The site on this target, a DUF3168 domain-containing protein from Micrococcaceae, poses a mixed chemical problem. Acidic and polar side chains lie among small hydrophobic ones and a tryptophan, spread over loops and helical turns, so a binder must cover nonpolar surface while satisfying the polar groups it buries. All structures and binding outcomes described here were computed, and none came from experiment.

Target sequence: MTISTAQTRQGITDALTGIHPNVTIYTGTVPETVPSWGTHIKPYIGLWVTTSSDDPFARAVSGLADVDAVRISVQTQIVAADEVGVYQLADLVRELLTNRRIGTGVILPDTFQQENAYILTDTSVIPSRPYLPLMWTIETQ

Starting nanobody sequence: QVQLVESGGGLVQVGGSLRLSCVVSGSILSSYIVGWYRQAPGKRREMVADITSDGSPGYAGSVKGRFTISRDNAKKTSYLQMNNVKPEDTGVYYCRLQFLSDYWGQGTQVTVSS

Here is the predicted structure of the unmutated complex.
């Protein structure tokens, strides 16, 4: 059975909602103004869930039932007031999401992307914000 | 258990200087924002200054240029240097740890006299 993008988005949102009361989860667009303490932003996670059919060969190798499942890609953009905060929040996100079951799917890290990920700078806001994009996949039956 | 202890408050004359300290004890994450807040009698608690774990400070407009926040991560201590104090700086000063934590100290009284 295939899990939908909507079920994936909701399942991940539910998992991340319990991470901490001071962390906001945004699905899709992040507003220009976000909650802050004094002069520094509170941490937040941006969540994007998309579909891709870019690996039909791997599906045939799996030997699963006859449904051509669309691959679901997940990005969590982890944002905090400084780089140390970004890495600490990222560790919590990895703890919550890795191997987590949502419906008939399991959340797996994109290990190659995550091992090579590094802090980027969002210069579209003032002051700029450090962030870490982490990619995930959903393996379905 | 996490505890925050402010010290260094007291009586200071207008135009004078005072240095407050906030010592953090207990097991905490290294990534926290330290904030200093104050409350005058009959007024709301207001932010004065804050500083990230990597030392990036921010200030309320009313104290910018007169107060300096700093931190020594090895000593788990934050400092608020108050220069050129004014009567409106009178109040109880609190430190606060923020990020994935939200802890307050008990406060230290600062009284500015003429």

Residues are numbered sequentially along each chain, without an antibody numbering scheme. All mutations were in the nanobody, and target residues are labelled as such. Each variant was built on and compared with the best design so far.

Gln98Pro, in CDR3, reduced predicted binding. Gln98 had packed against target Trp37, whereas the variant had no reliable docked arrangement. Proline lacks a backbone NH and may have distorted the loop.

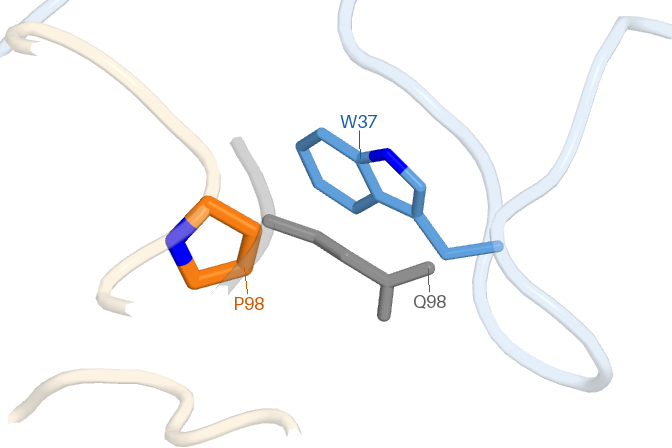
Gln98Pro near target Trp37, with the old side chain gray, the new one orange and target residues blue. Only one of the repeated predictions is pictured each time, with dashes for its possible hydrogen bonds; the text counts only contacts that most of the models share.

Ile33Phe+Asp54Arg increased predicted affinity and became the best design so far. In CDR1, Phe33 kept the contact with target Trp37 and also reached target Ala81 and Asp82. In CDR2, Asp54 had placed a negative charge beside target Asp82, while Arg54 formed a salt bridge with target Glu83. Relief of repulsion plausibly helped, although the two mutations were not separated.

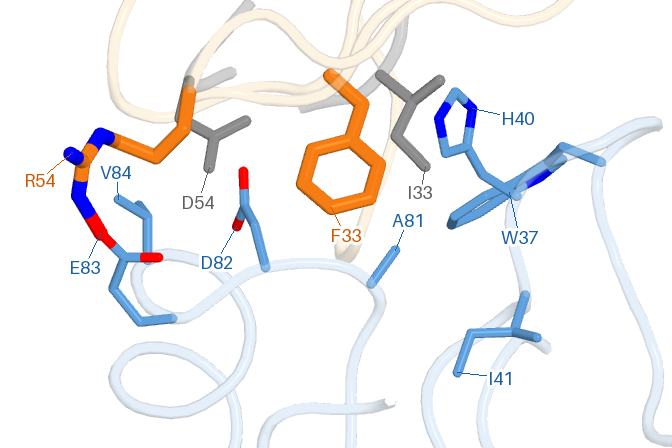
Ile33Phe+Asp54Arg with target Trp37, Asp82 and Glu83.

Asp50His+Ser53Phe scored far below the best design so far. Asp50 had hydrogen-bonded to target Thr39 and His40, and Ser53 had sat against target Val84 with its backbone bonded to target Asp82. No convincing complex was predicted, perhaps because one or both rings crowded these CDR2 positions.

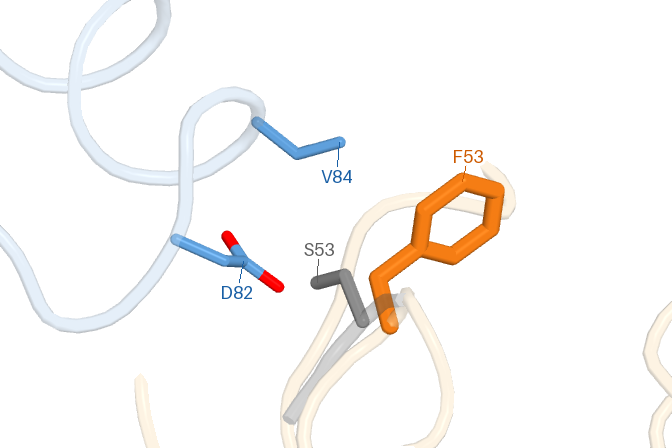
Ser53Phe, overlaid on the earlier design's pose, with target Asp82 and Val84.

With Ser31Leu+Arg54Val, predicted binding was stronger, and both mutations were kept. Leu31 added packing on target Gln88 to an existing backbone hydrogen bond. Val54 gave up the salt bridge but still lay against target Asp82 and Val84, suggesting that this acidic patch did not require a positive partner.

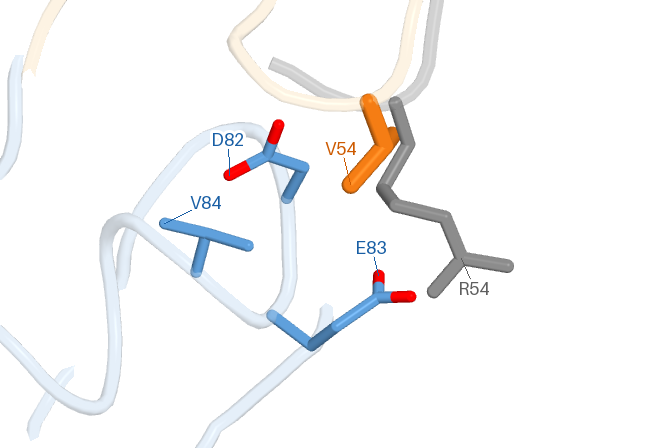
Arg54Val with target Asp82, Glu83 and Val84.

Tyr59Leu+Arg96Glu left predicted binding essentially unchanged and was not retained. Before and after, position 59 only grazed target Thr39 and position 96 only grazed target Trp37, which probably explains why even a charge reversal was tolerated.

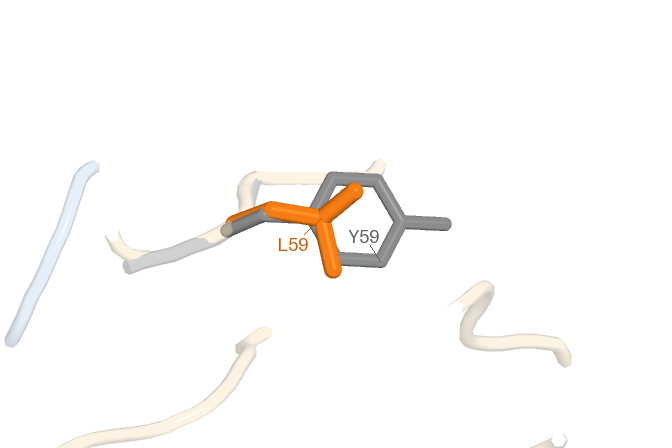
Tyr59Leu, with no target residue close enough to be drawn.

Gln98Met was predicted to improve binding and was carried forward. Both side chains packed on target Trp37, so the contacts alone did not explain the gain. A flexible, nonpolar thioether may suit the indole ring better than an amide, which is costlier to remove from water.

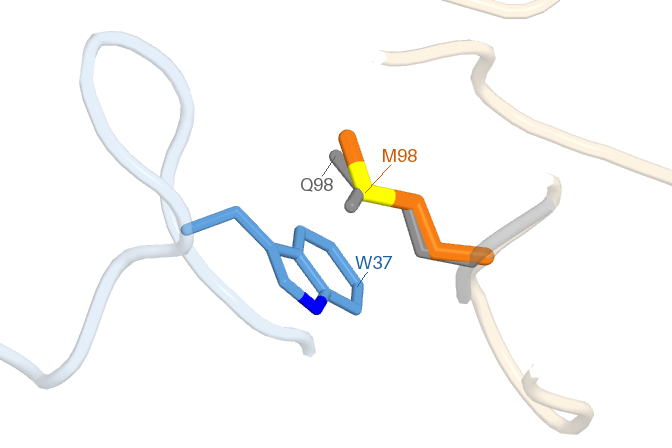
Gln98Met beside target Trp37.

Asp50Gly+Ser53Glu+Pro57Ile+Ser101Asn sharply decreased predicted affinity, and the variant could not be placed with confidence. Pro57 and Ser101 had been marginal contacts. Likelier causes were the loss of the Asp50 hydrogen bonds to target Thr39 and His40, or the new acid near target Asp82.

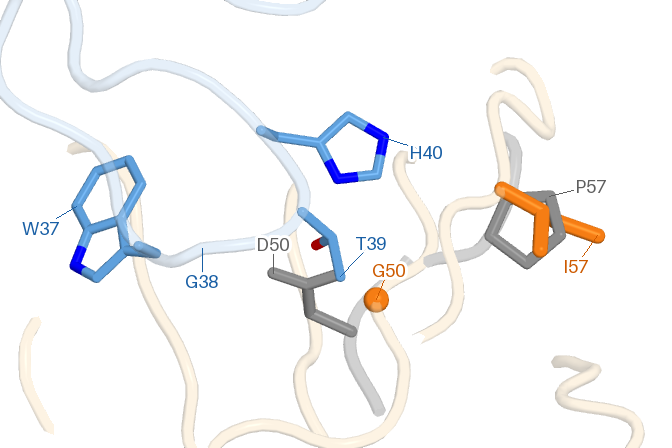
Asp50Gly and Pro57Ile with target Trp37, Gly38, Thr39 and His40.

Predicted binding was much weaker with Leu31Ser+Phe99Tyr. Ser31 no longer packed on target Gln88. In CDR3, Tyr99 gained a hydrogen bond to the backbone of target Gly85, but both it and Phe33 lost contact with target Trp37. The lost packing may have outweighed the new bond, though neither mutation could be blamed individually.

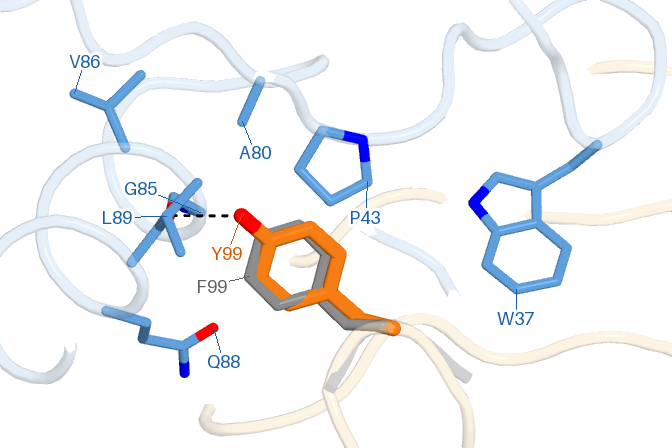
Phe99Tyr with target Trp37, Pro43, Gly85 and Gln88.

Leu31Asp+Phe33Gly+Ser53Ala+Met98Leu also greatly impaired predicted binding. Ala53 and Leu98 reproduced the contacts of their predecessors. Asp31, however, lost the packing on target Gln88, and Gly33 had no side chain to meet target Trp37, Ala81 or Asp82. This thinning of the CDR1 surface was a plausible cause.

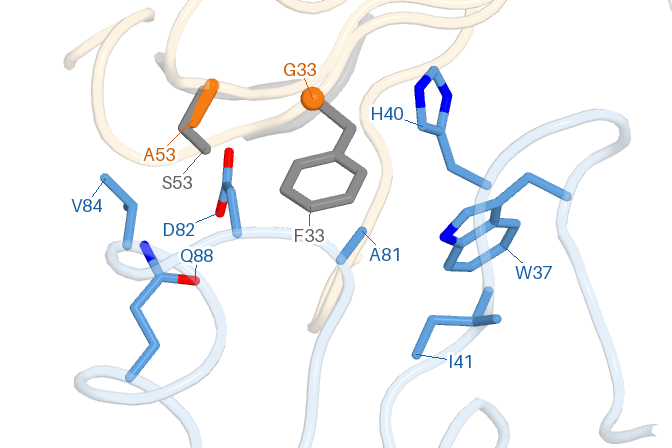
Ser53Ala and Phe33Gly with target Trp37, Ala81, Asp82 and Val84.

Ile28Asp+Ser56Thr+Phe99Tyr+Leu100Tyr scored above the best design so far and replaced it. Position 28 made no persistent contact in either form, and Thr56 added packing on target His40. Leu100 had touched target His20 and Gln88, whereas Tyr100 also covered target Pro43, Gly85 and Leu89 and hydrogen-bonded to the Gly85 backbone. Tyr99 moved away from target Gly85 and Gln88 to bond with the backbone of target Ile41 and Ala81. The fit of Tyr99 thus seemed to depend on its neighbors, although no single mutation could be credited.

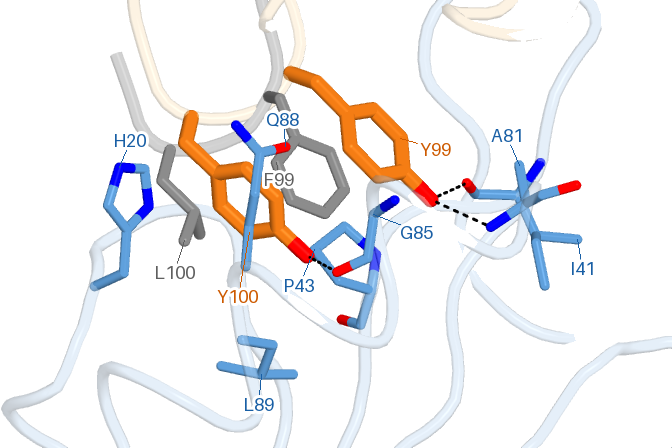
Phe99Tyr and Leu100Tyr with target His20, Ile41, Pro43, Ala81 and Gly85.

Phe33Ile, a return to the starting residue, improved predicted binding and was adopted. Phe33 had by then lost target Trp37 and touched only target Ala81 and Asp82. Ile33 recovered the tryptophan contact, while Tyr99 also reached target Trp37 and traded its bond to target Ile41 for one to the target Asp82 backbone. The smaller side chain may have left more room for the tyrosine.

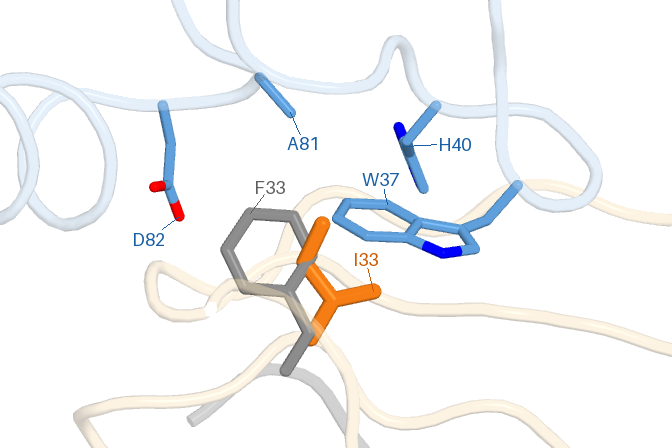
Phe33Ile with target Trp37, His40, Ala81 and Asp82.

Predicted affinity decreased with Tyr99Phe+Tyr100Leu. Both positions kept their backbone hydrogen bonds, to target Asn22 and His20 respectively, but lost those that the tyrosines had made around target Ala81, Asp82 and Gly85. Leu100 packed only on target His20 and Leu92. The tyrosine pair appeared to supply polar bonding and coverage that the purely hydrophobic pair could not.

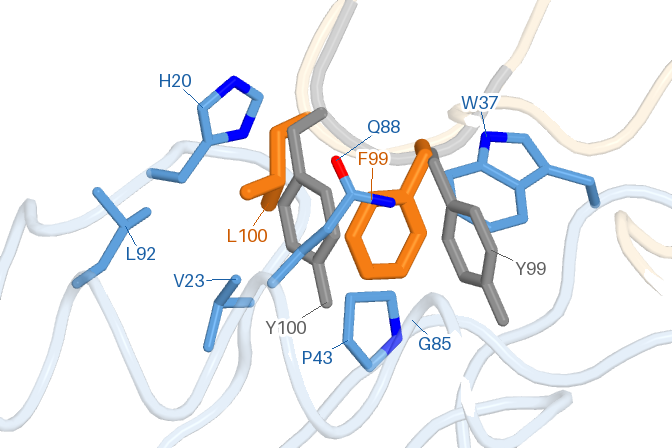
Tyr99Phe+Tyr100Leu with target His20, Trp37, Gly85 and Leu92.

Ser30Leu+Tyr59Gly+Tyr99Pro+Tyr100Arg reduced predicted binding severely, leaving no dependable model of the complex. Ser30 and Tyr59 had lain at the interface edge, so the likelier cause was replacing both CDR3 tyrosines, and their contacts around target Gly85, with a backbone constraint and a charge.

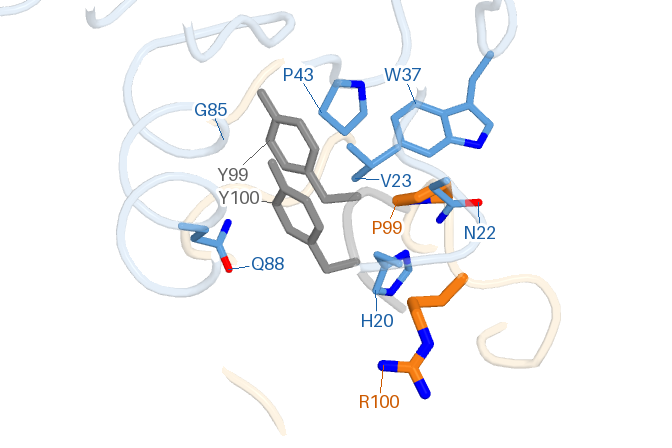
Tyr99Pro and Tyr100Arg, overlaid on the earlier design's pose, with target His20, Asn22, Trp37 and Gly85.

For Ser30Asp+Leu31Ile+Val54Gly+Arg96His, predicted binding was far weaker. Asp30 and Ile31 only brushed target Gln88, Gly54 lost the packing on target Asp82 and Glu83, and His96 came to rest on target Trp37. The nanobody shifted, breaking the backbone bond from Ser53 to target Asp82. Weaker support from positions 31 and 54 may have allowed this movement.

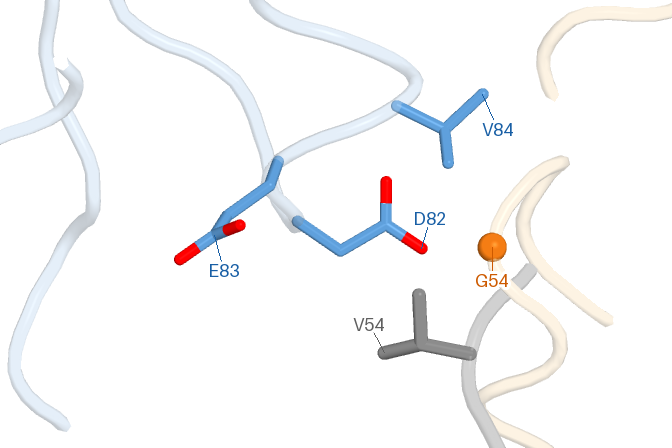
Val54Gly with target Asp82, Glu83 and Val84.

Tyr100His caused a large drop in predicted affinity. His100 still touched target His20 and Gln88, but lost target Pro43, Gly85 and Leu89, including the hydrogen bond to the Gly85 backbone. The shorter, more polar ring apparently could not span this patch.

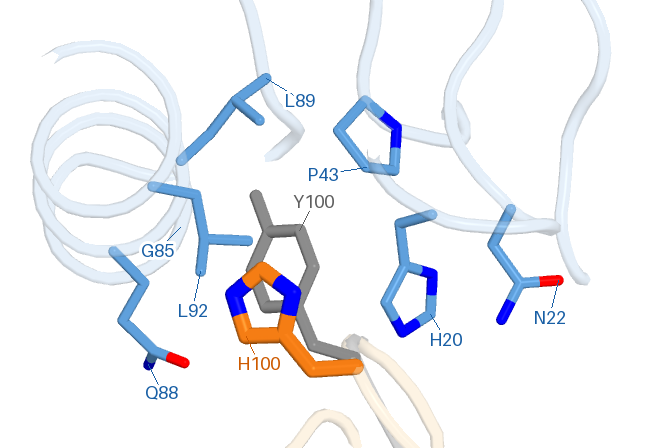
Tyr100His with target His20, Pro43, Gly85, Gln88 and Leu89.

Leu31Phe made no appreciable difference to predicted binding, so leucine stayed. Phe31 kept the backbone bond to target Gln88 without packing on it, suggesting that this side-chain contact was not essential in itself.

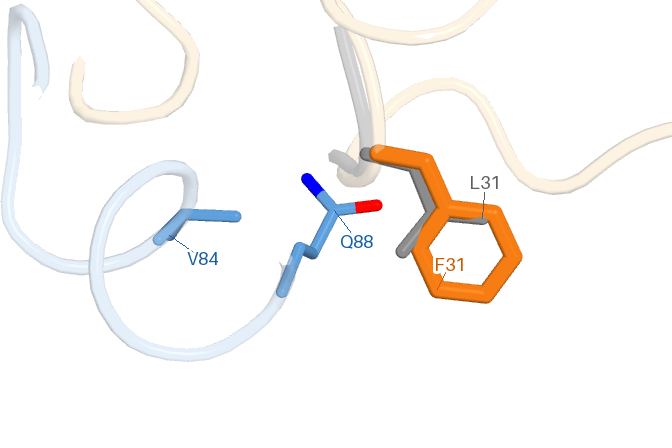
Leu31Phe with target Val84 and Gln88.

Tyr99Met was predicted to impair binding. Met99 retained the backbone bond to target Asn22 and the packing on target Trp37 and Gly85. It lost target Ala80 and the hydrogen bonds to target Ala81, Asp82 and Gly85, so a flexible nonpolar chain seemed only a partial substitute for the phenol.

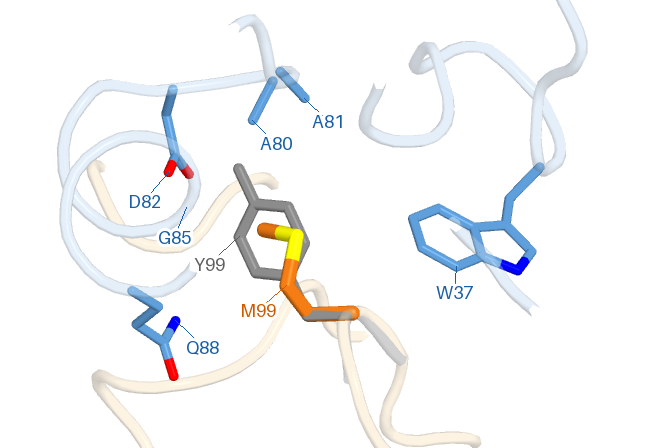
Tyr99Met with target Trp37, Ala80, Ala81, Asp82 and Gly85.

Thr52Lys, in CDR2, scored far below the best design so far. Thr52 had packed on target His40 and Asp82 and hydrogen-bonded to the latter. Lys52 formed no salt bridge with that acid and bonded instead to the backbone of target Ala81, while Thr56 lost its hold on target His40. The long chain probably disturbed a closely fitted loop.

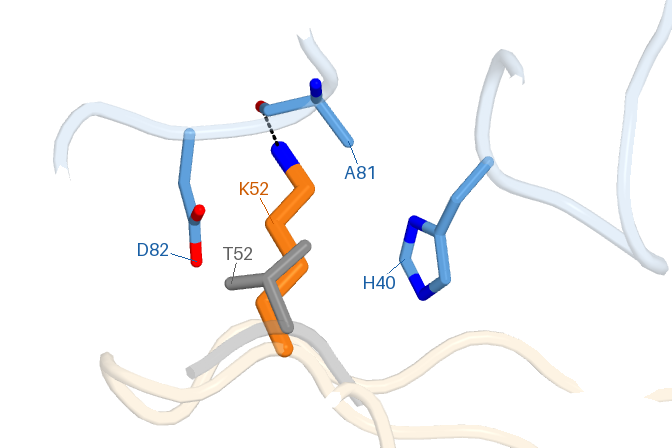
Thr52Lys with target His40, Ala81 and Asp82.

The best design overall was the one obtained with Phe33Ile. It differed from the start by Ile28Asp+Ser31Leu+Asp54Val+Ser56Thr+Gln98Met+Phe99Tyr+Leu100Tyr, had far stronger predicted binding, and was modelled with a confident interface.

Final nanobody sequence: QVQLVESGGGLVQVGGSLRLSCVVSGSDLSLYIVGWYRQAPGKRREMVADITSVGTPGYAGSVKGRFTISRDNAKKTSYLQMNNVKPEDTGVYYCRLMYYSDYWGQGTQVTVSS

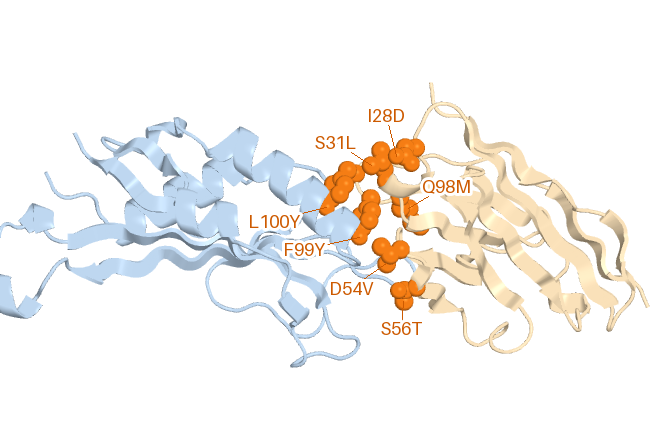
The whole final complex, with the target pale blue, the nanobody pale orange and side chains that differ from the start as orange spheres.

The predictions favored tyrosines at nanobody positions 99 and 100, combining ring packing with hydrogen bonds around target Ala81, Asp82 and Gly85. Alongside them, the nonpolar Ile33 and Met98 suited target Trp37, and leucine or phenylalanine served at position 31 near target Gln88. In CDR2, the favored design kept the short polar Asp50, Thr52 and Thr56 against target Thr39, His40 and Asp82, with a small residue at 53 and valine at 54. The predictions disfavored proline at 98, methionine at 99, histidine at 100 and lysine at 52. Less certainly, because they changed alongside other positions, they argued against replacing Asp50, against acids at 53 or 54, and against glycine at 33 or 54. Overall, close packing with well-placed hydrogen bonds was favored over simply adding positive charge near the target's acids.